A Minibinder Against Streptomyces SsgA

The target was SsgA, a sporulation and cell division protein from Streptomyces.

Target sequence: MPITLEQPTGARLLTADEQEVAVPATLRYTSADPQAVHFVFPPWISLDGEEVTWTFARALLEEGLAGPAALGNVHVRPYGDSRTVVELRAEEGVAAVSFPTSALTRFLLSSLRVGG

Starting binder sequence: SFSMKQQLFFLFLLLLALFFTVKDEEVRKIVLETLKEVRKYAESKDKEFLAKLIEDIKKKIEIIKNKPNKSEETKRIEKVLEKMYEAFKEKLKQ

This is the structural model for those sequences.
């Protein structure tokens, strides 16, 4: 009964001067965990060959498309005309990764169809 | 609540972003070499590679510590490298 959605997505790591570096990422959602979305990154620095997954509340992502939103160390906000940035904040610094807003919107709409 | 893998990847992302920002050529070289070694380690999964990576990071930290008049980017790189050093040491114990 659980349904899993995966969407490869062109993510870009932002630098201090707003230069961008391509980072492979996959968006994942499962109806077994309907309130969450997962950002999945390749295991470049993992020792065991498994993916790196960061899990966020779906509602945080939805709110962040329309204006700045935050929950814990995760901040989401519109970035320019066509992208949305997700920031992961810690004392060491802030990693900011942007995604096409259209890709996030399509993903979120798909998640509503399979999980409500 | 980040796993060891999540922490290491987060630190890798920070270091990558700092590489494109820092102006000191010696520091840029240090960061680039570290990024290459981390990626090579991730592909090999060899404990002897991990031990070498840890020692190389320690040496790089010492070089940066001894630099005068460090930019903010260089200070951030030093902190990120210190956290990577500790995280990789912990991973070697596992």
């Amino acid at each position: 009964m659980p349904i899993t959605l995966e969407q490869p997505t062109g993510a870009r790591l932002l630098t201090a001067d707003e230069q961008e570096v391509a980072v492979p990422a996959t968006l994942r959602y499962t109806s077994a965990d309907p309130q969450a979305v997962h950002f999945v990154f390749p295991p470049w620095i993992s020792l065991d060959g498994e993916e790196v997954t960061w899990t966020f509340a779906r509602a945080l992502l939805e709110e962040g498309l329309a204006g700045p939103a935050a929950l814990g160390n995760v901040h989401v906000r519109p970035y320019g005309d066509s992208r949305t940035v997700v920031e992961l904040r810690a004392e060491e610094g802030v990693a900011a990764v942007s995604f096409p807003t259209s890709a996030l919107t399509r993903f979120l709409l798909s998640s509503l169809r399979v999980g409500g | 609540s980040f796993s060891m893998k999540q922490q290491l990847f987060f630190l890798f992302l920070l270091l990558l972003a700092l590489f494109f920002t820092v102006k000191d050529e010696e520091v840029r070289k240090i960061v680039l070499e570290t990024l290459k070694e981390v990626r090579k380690y991730a592909e090999s999964k060899d404990k002897e590679f991990l031990a070498k990576l840890i020692e190389d990071i320690k040496k790089k930290i010492e070089i940066i510590k001894n630099k005068p008049n460090k930019s903010e980017e260089t200070k951030r790189i030093e902190k990120v490298l210190e956290k990577m050093y500790e995280a990789f040491k912990e991973k070697l114990k596992q």

All structures and binding effects described here came from computation, not from measurement.

The first variant, L8→F + K60→Y + R76→Q, was flagged for a possible gain in affinity over the starting design. On the binder's first helix, L8 had held no steady contact, whereas F8 lay against target L47 and D48. Q76, on the fourth helix, formed a new hydrogen bond to the backbone of target E92, while position 60, on the third, still had no steady partner. Either new contact could have helped, but none of the replacements was tested alone. The variant became the incumbent, the best design so far and the basis for further changes.

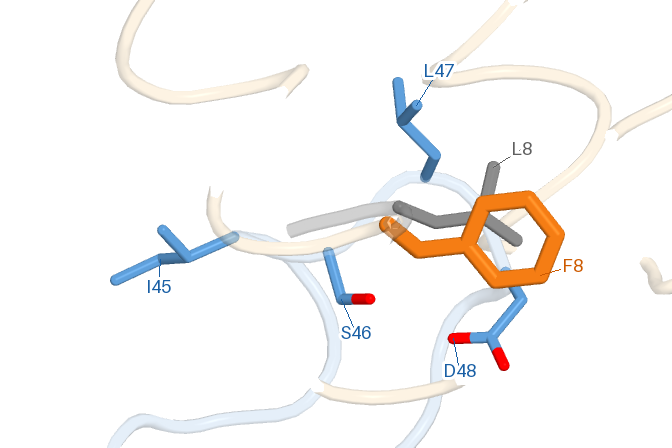
L8→F beside target I45, S46, L47 and D48, with the old side chain gray, the new one orange and the target residues blue. Here and below, any dashes link polar atoms that lie close in one sampled model; the text goes by what most predictions agree on, which may be fewer bonds.

R39→Q, in the binder's second helix, was expected to leave affinity about where it was. Arginine had only grazed target W44, and glutamine settled more fully against it. That closer fit brought no evident advantage, and the incumbent was retained.

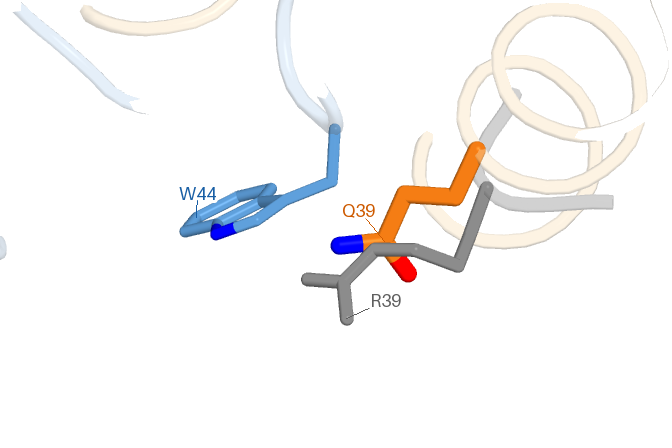
R39→Q beside target W44.

In the computational screen, F8→Y was predicted to leave binding essentially unchanged. Tyrosine met target L47 and D48 as phenylalanine had, suggesting that the shared ring made the contact and the hydroxyl added little. The binder kept F8.

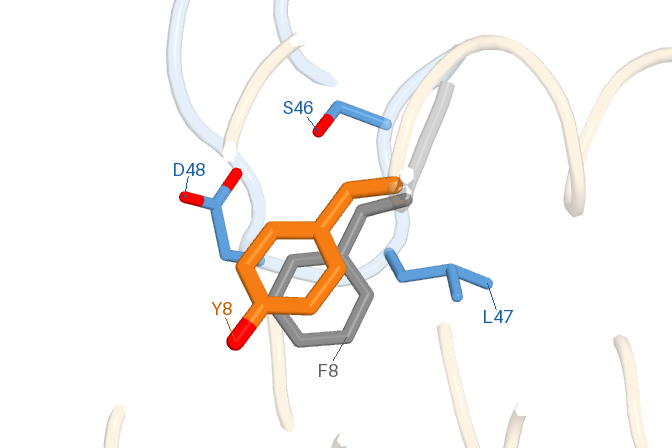
F8→Y with target S46, L47 and D48.

L11→K, on the first helix, was flagged as probably neutral for affinity. Leucine had rested against target E92, and lysine formed a salt bridge with it, while binder K83 lost its own bridge to that glutamate. One ion pair may simply have displaced another. The replacement was not kept.

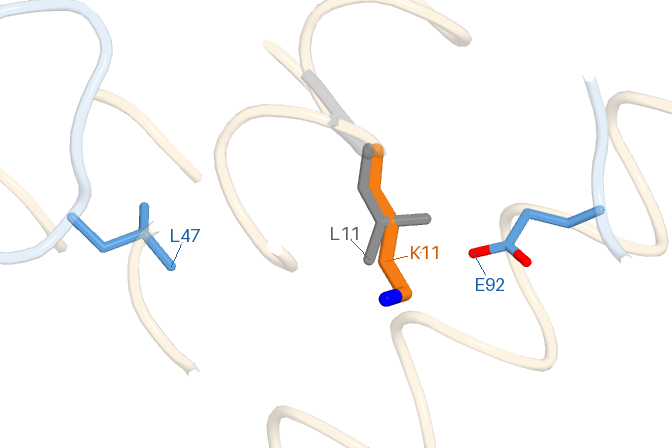
L11→K with target L47 and E92.

F20→N, farther along the same helix, was expected to lower affinity. The phenyl ring had covered target T15 and V21, but asparagine only brushed these strand residues and Q19. A small polar amide was probably a poor match for the methyl groups of threonine and valine. The incumbent stood.

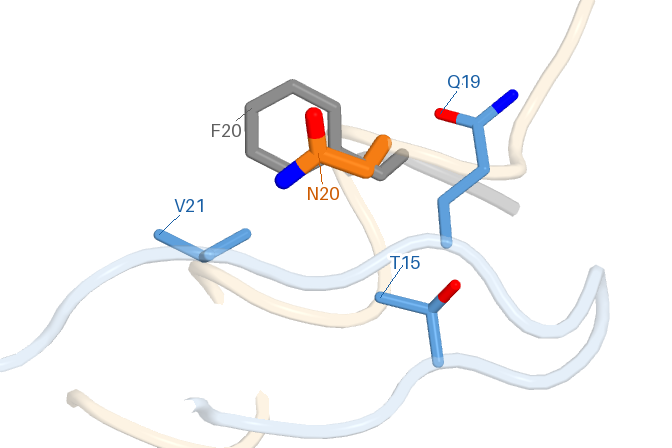
F20→N facing target T15, Q19 and V21.

The screen predicted weaker binding for F12→V. From the first helix, phenylalanine had spanned I45 and L47 in a target loop, whereas valine reached only I45. Both side chains are hydrophobic, so the loss plausibly reflected shorter reach, perhaps compounded by valine's lower preference for helices. F12 was retained.

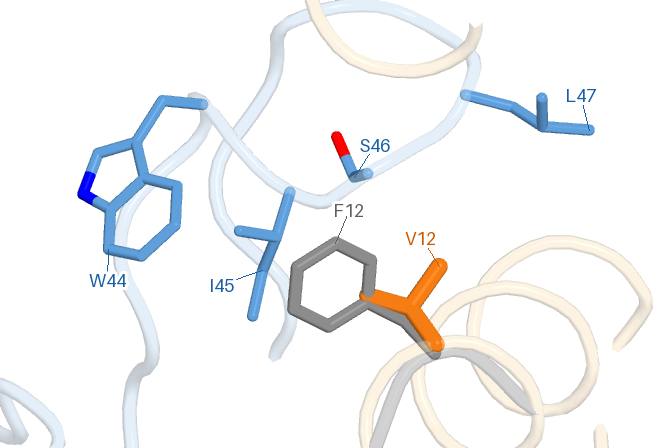
F12→V beside target W44, I45, S46 and L47.

L14→K + L16→F + A17→K, all on the first helix, drew a flag for a possible large loss of affinity. In the incumbent, binder L14 had lain against target E92 and G93, and binder L16 and A17 against target L13. The variant could not be placed reliably on the target, so its contacts were unknown. Two charges and a bulkier ring may have been too much for a nonpolar helix face, but no single replacement could be blamed. All were discarded.

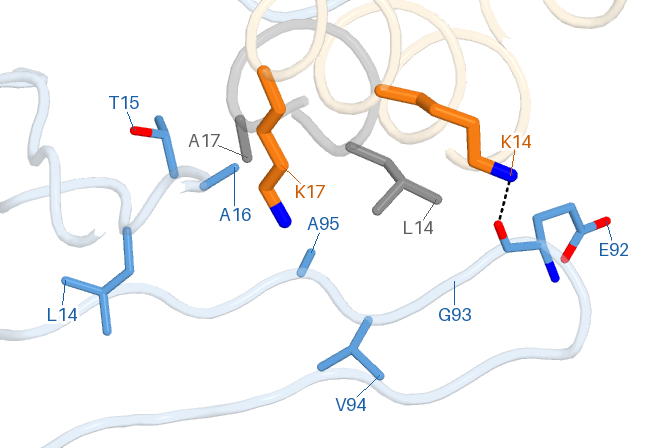
A17→K + L14→K with target L14, T15, A16, E92, G93, V94 and A95.

F20→L in the binder was expected to raise affinity substantially. Leucine kept the contact with target T15 and gave up V21, while its backbone formed a hydrogen bond to target Q19. Neighboring binder T21 also came to rest on T15. Read alongside the asparagine variant, this suggested that the site preferred a nonpolar side chain, and that one more compact than phenylalanine let the helix sit closer. The variant became the incumbent.

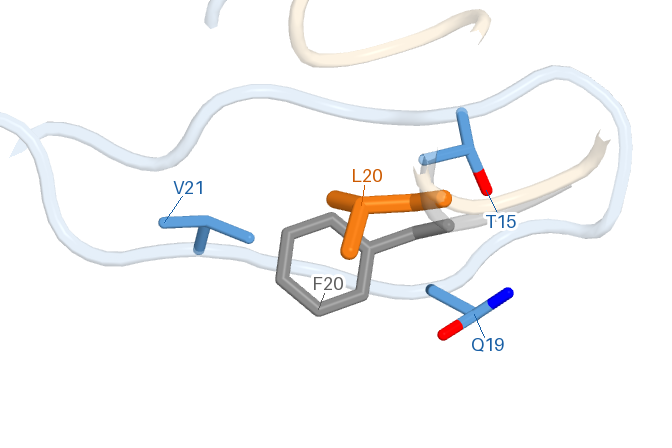
F20→L facing target T15, Q19 and V21.

For F88→L, on the fourth helix, the screen predicted little change in binding. Both side chains touched target L47, so an aromatic ring seemed unnecessary for this hydrophobic contact. The incumbent kept F88.

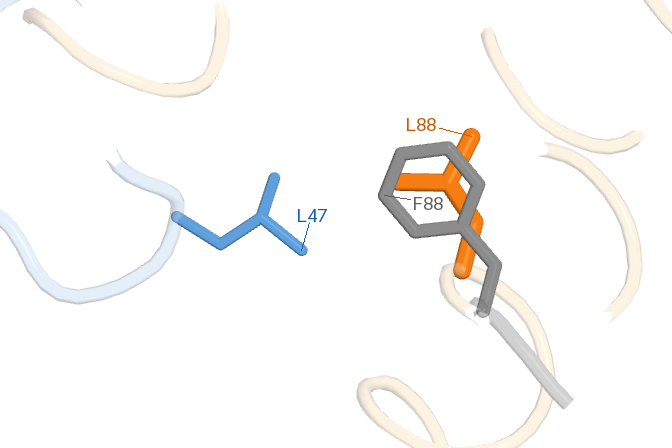
F88→L beside target L47.

L11→A was flagged for a possible loss of affinity. Leucine had reached target E92, but alanine made no lasting contact. Since lysine had been tolerated here, the position apparently needed a side chain long enough to meet the glutamate, whether by packing or by charge pairing. L11 stayed.

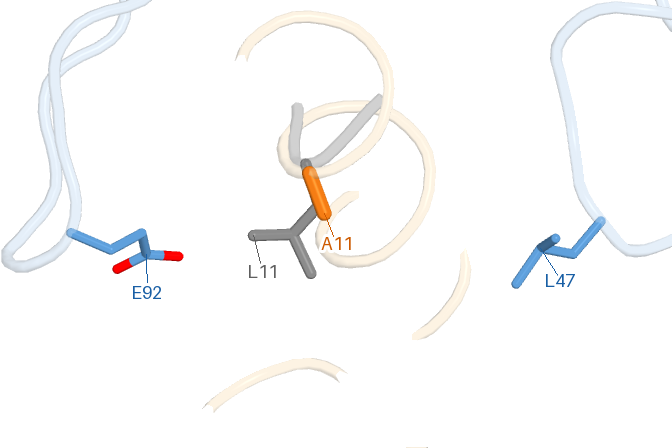
L11→A with target L47 and E92.

F8→H + F9→Y + F10→L, in the binder's first helix, was expected to lower affinity sharply. H8 held target L47 but lost D48. Y9 kept the same target partners, F41, I45, V52 and W54, although it brought a hydroxyl among these nonpolar groups. F10 had touched target L88, A90, E92 and A95, of which L10 retained only A90. Burying a polar group and covering less surface were both plausible costs, but their effects could not be separated. The incumbent was unchanged.

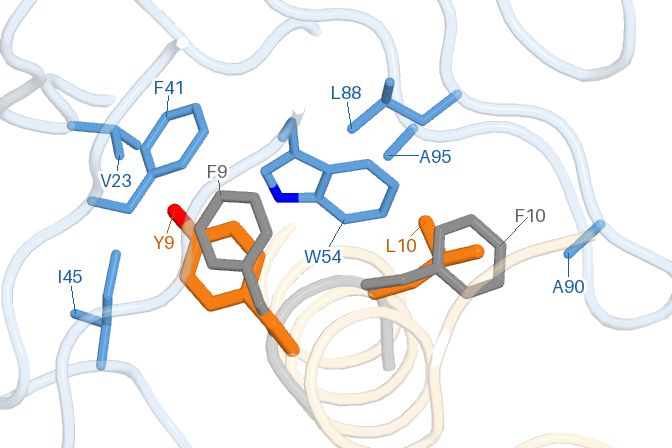
F9→Y + F10→L among target V23, F41, I45, W54, L88, A90 and A95.

In the screen, F8→M + F10→I + A17→Q was predicted to weaken binding greatly. M8 touched target L47 but no longer D48, and I10 met target W54 and L88 while leaving A90, E92 and A95. Q17 kept alanine's contact with target L13 and added T15 and a hydrogen bond to the backbone of V94, but binder T21 lost its hold on T15. The larger residue at position 17 may have unsettled the helix, though it was not tested alone. The variant was set aside.

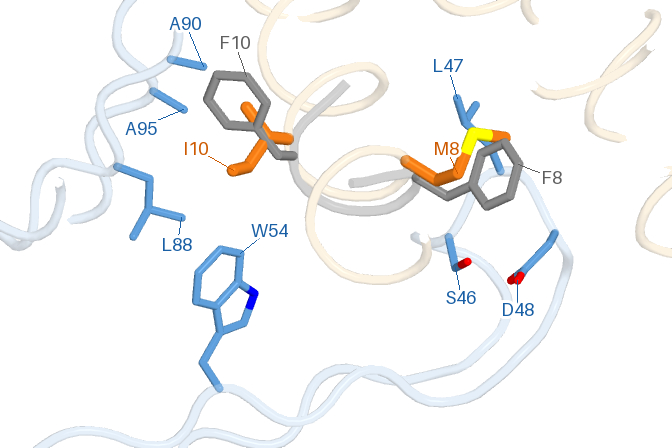
F10→I + F8→M with target S46, L47, D48, W54, L88, A90 and A95.

V38→A, on the second helix, was flagged for a possible gain in affinity. Valine had pressed against target L47, which alanine scarcely reached. Meanwhile, the backbone of binder F9 gained a hydrogen bond to target S46, and binder Q6 and L14 picked up target V52 and V94, respectively. Removing bulk may have given the target loop room to settle against the first helix. This variant became the incumbent.

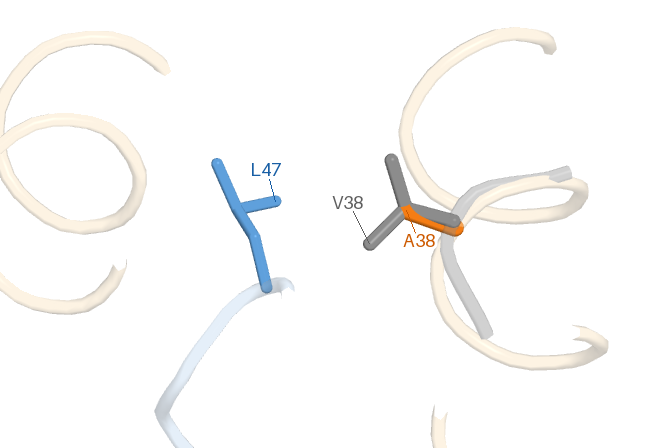
V38→A beside target L47.

Q6→H + F8→Y + F88→V in the binder was expected to reduce affinity markedly. On the first helix, H6 preserved glutamine's hydrogen bond to the backbone of target T53 but lost its contacts with V52 and W54. Y8 kept target L47 without D48, V88 still reached L47, and the hydrogen bond from binder F9 to target S46 disappeared. Tyrosine at position 8 had been neutral in an earlier incumbent, which pointed tentatively to the other replacements or to the combination. None was kept.

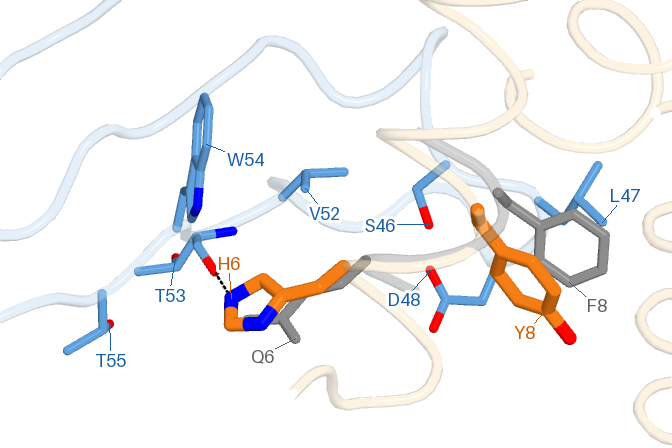
Q6→H + F8→Y with target S46, L47, D48, V52, T53, W54 and T55.

The screen predicted about the same binding for F10→V. Valine kept target L88 and exchanged A90, E92 and A95 for W54, while binder F9 also reached L88. This hydrophobic repacking may have compensated for the missing ring, and it cautioned against blaming the earlier combined losses simply on a smaller residue at position 10. The incumbent retained F10.

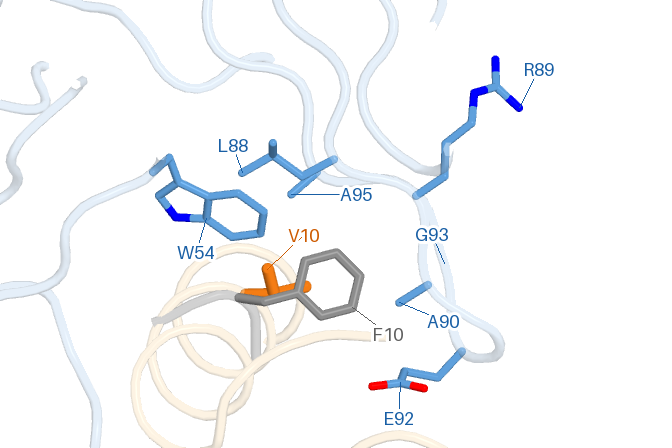
F10→V among target W54, L88, R89, A90, E92, G93 and A95.

R39→I was flagged for a possible large drop in affinity. Both residues merely skimmed target W44, so the direct contacts did not explain the result. Elsewhere, binder F9 lost its hydrogen bond to target S46, and binder Q6 and Y41 parted from target V52 and D48, respectively. Because unbranched glutamine had been tolerated, isoleucine's branching near the backbone may have disturbed the seating of the second helix. R39 stayed.

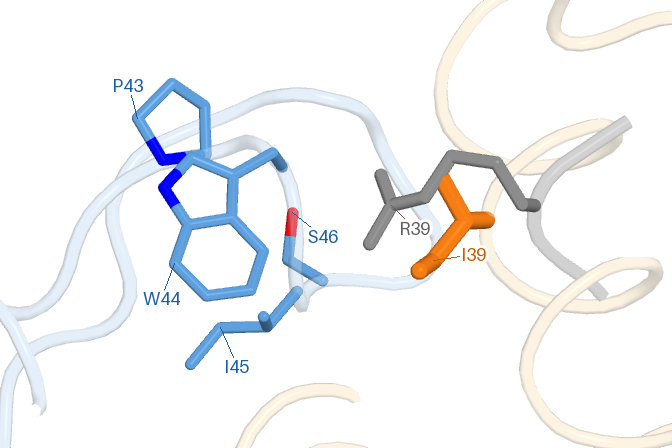
R39→I beside target P43, W44, I45 and S46.

F19→Y, in the binder's first helix, was expected to leave affinity largely intact. Neither ring engaged the target steadily, so the added hydroxyl presumably had little to act on. The replacement was not adopted.

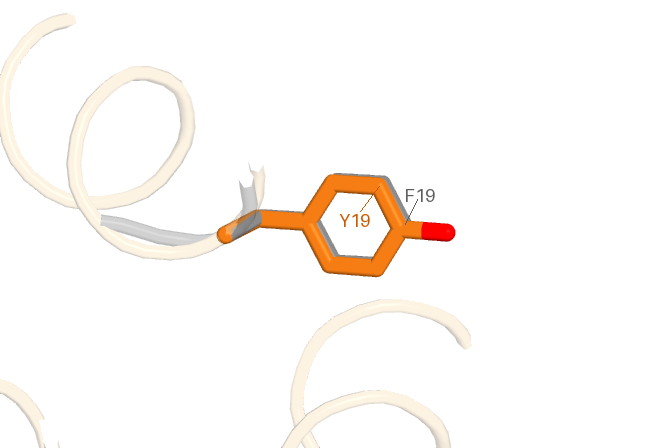
F19→Y, with no target residue near enough to be drawn.

In the screen, R28→K was predicted to make little difference to binding. The exchange preserved a positive charge on the second helix, at a site where neither residue had a steady target partner. The incumbent remained.

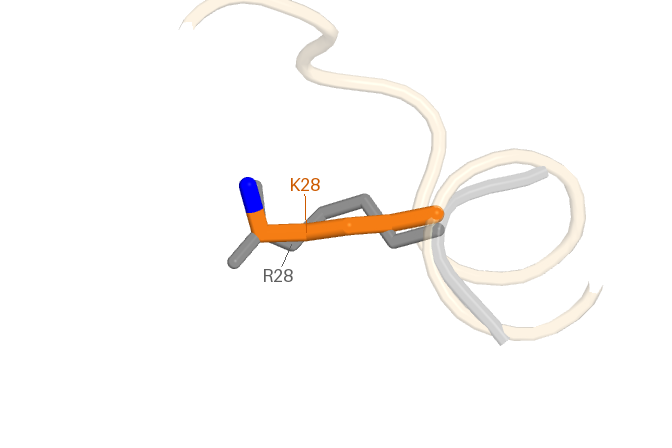
R28→K, with no target residue near enough to be drawn.

The best design overall carried L8→F + F20→L + V38→A + K60→Y + R76→Q. Its interface was modelled with confidence, and it was predicted to bind far better than the starting design.

Final binder sequence: SFSMKQQFFFLFLLLLALFLTVKDEEVRKIVLETLKEARKYAESKDKEFLAKLIEDIKKYIEIIKNKPNKSEETKQIEKVLEKMYEAFKEKLKQ

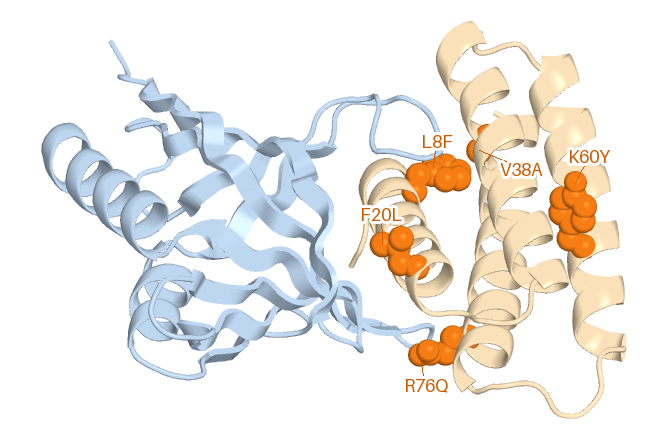
The whole final complex, with the target pale blue, the binder pale orange and the side chains that differed from the start as orange spheres.

Taken together, the predictions favored a binder that presented SsgA with a long, mostly hydrophobic first helix. Binder F9 sat among target F41, I45, V52 and W54, and binder L13 and L14 lay over target A95 and its neighbors, although none of these was varied alone. The target loop around L47 was suited by an aromatic ring at binder position 8, phenylalanine rather than valine at 12, a small residue at 38, and either phenylalanine or leucine at 88. Position 10 accepted phenylalanine or valine, position 11 seemed to need enough length to reach target E92, and position 20 did best with leucine against target T15. Around this core, binder Q6 bonded to the backbone of target T53, and binder K45, K83 and K91 paired with target E50, E91 and D48, respectively.

The predictions disfavored short side chains at binder positions 11 and 12, asparagine at 20 and isoleucine at 39. They also weighed heavily against combined replacements that brought charged or polar groups onto the contact face of the first helix.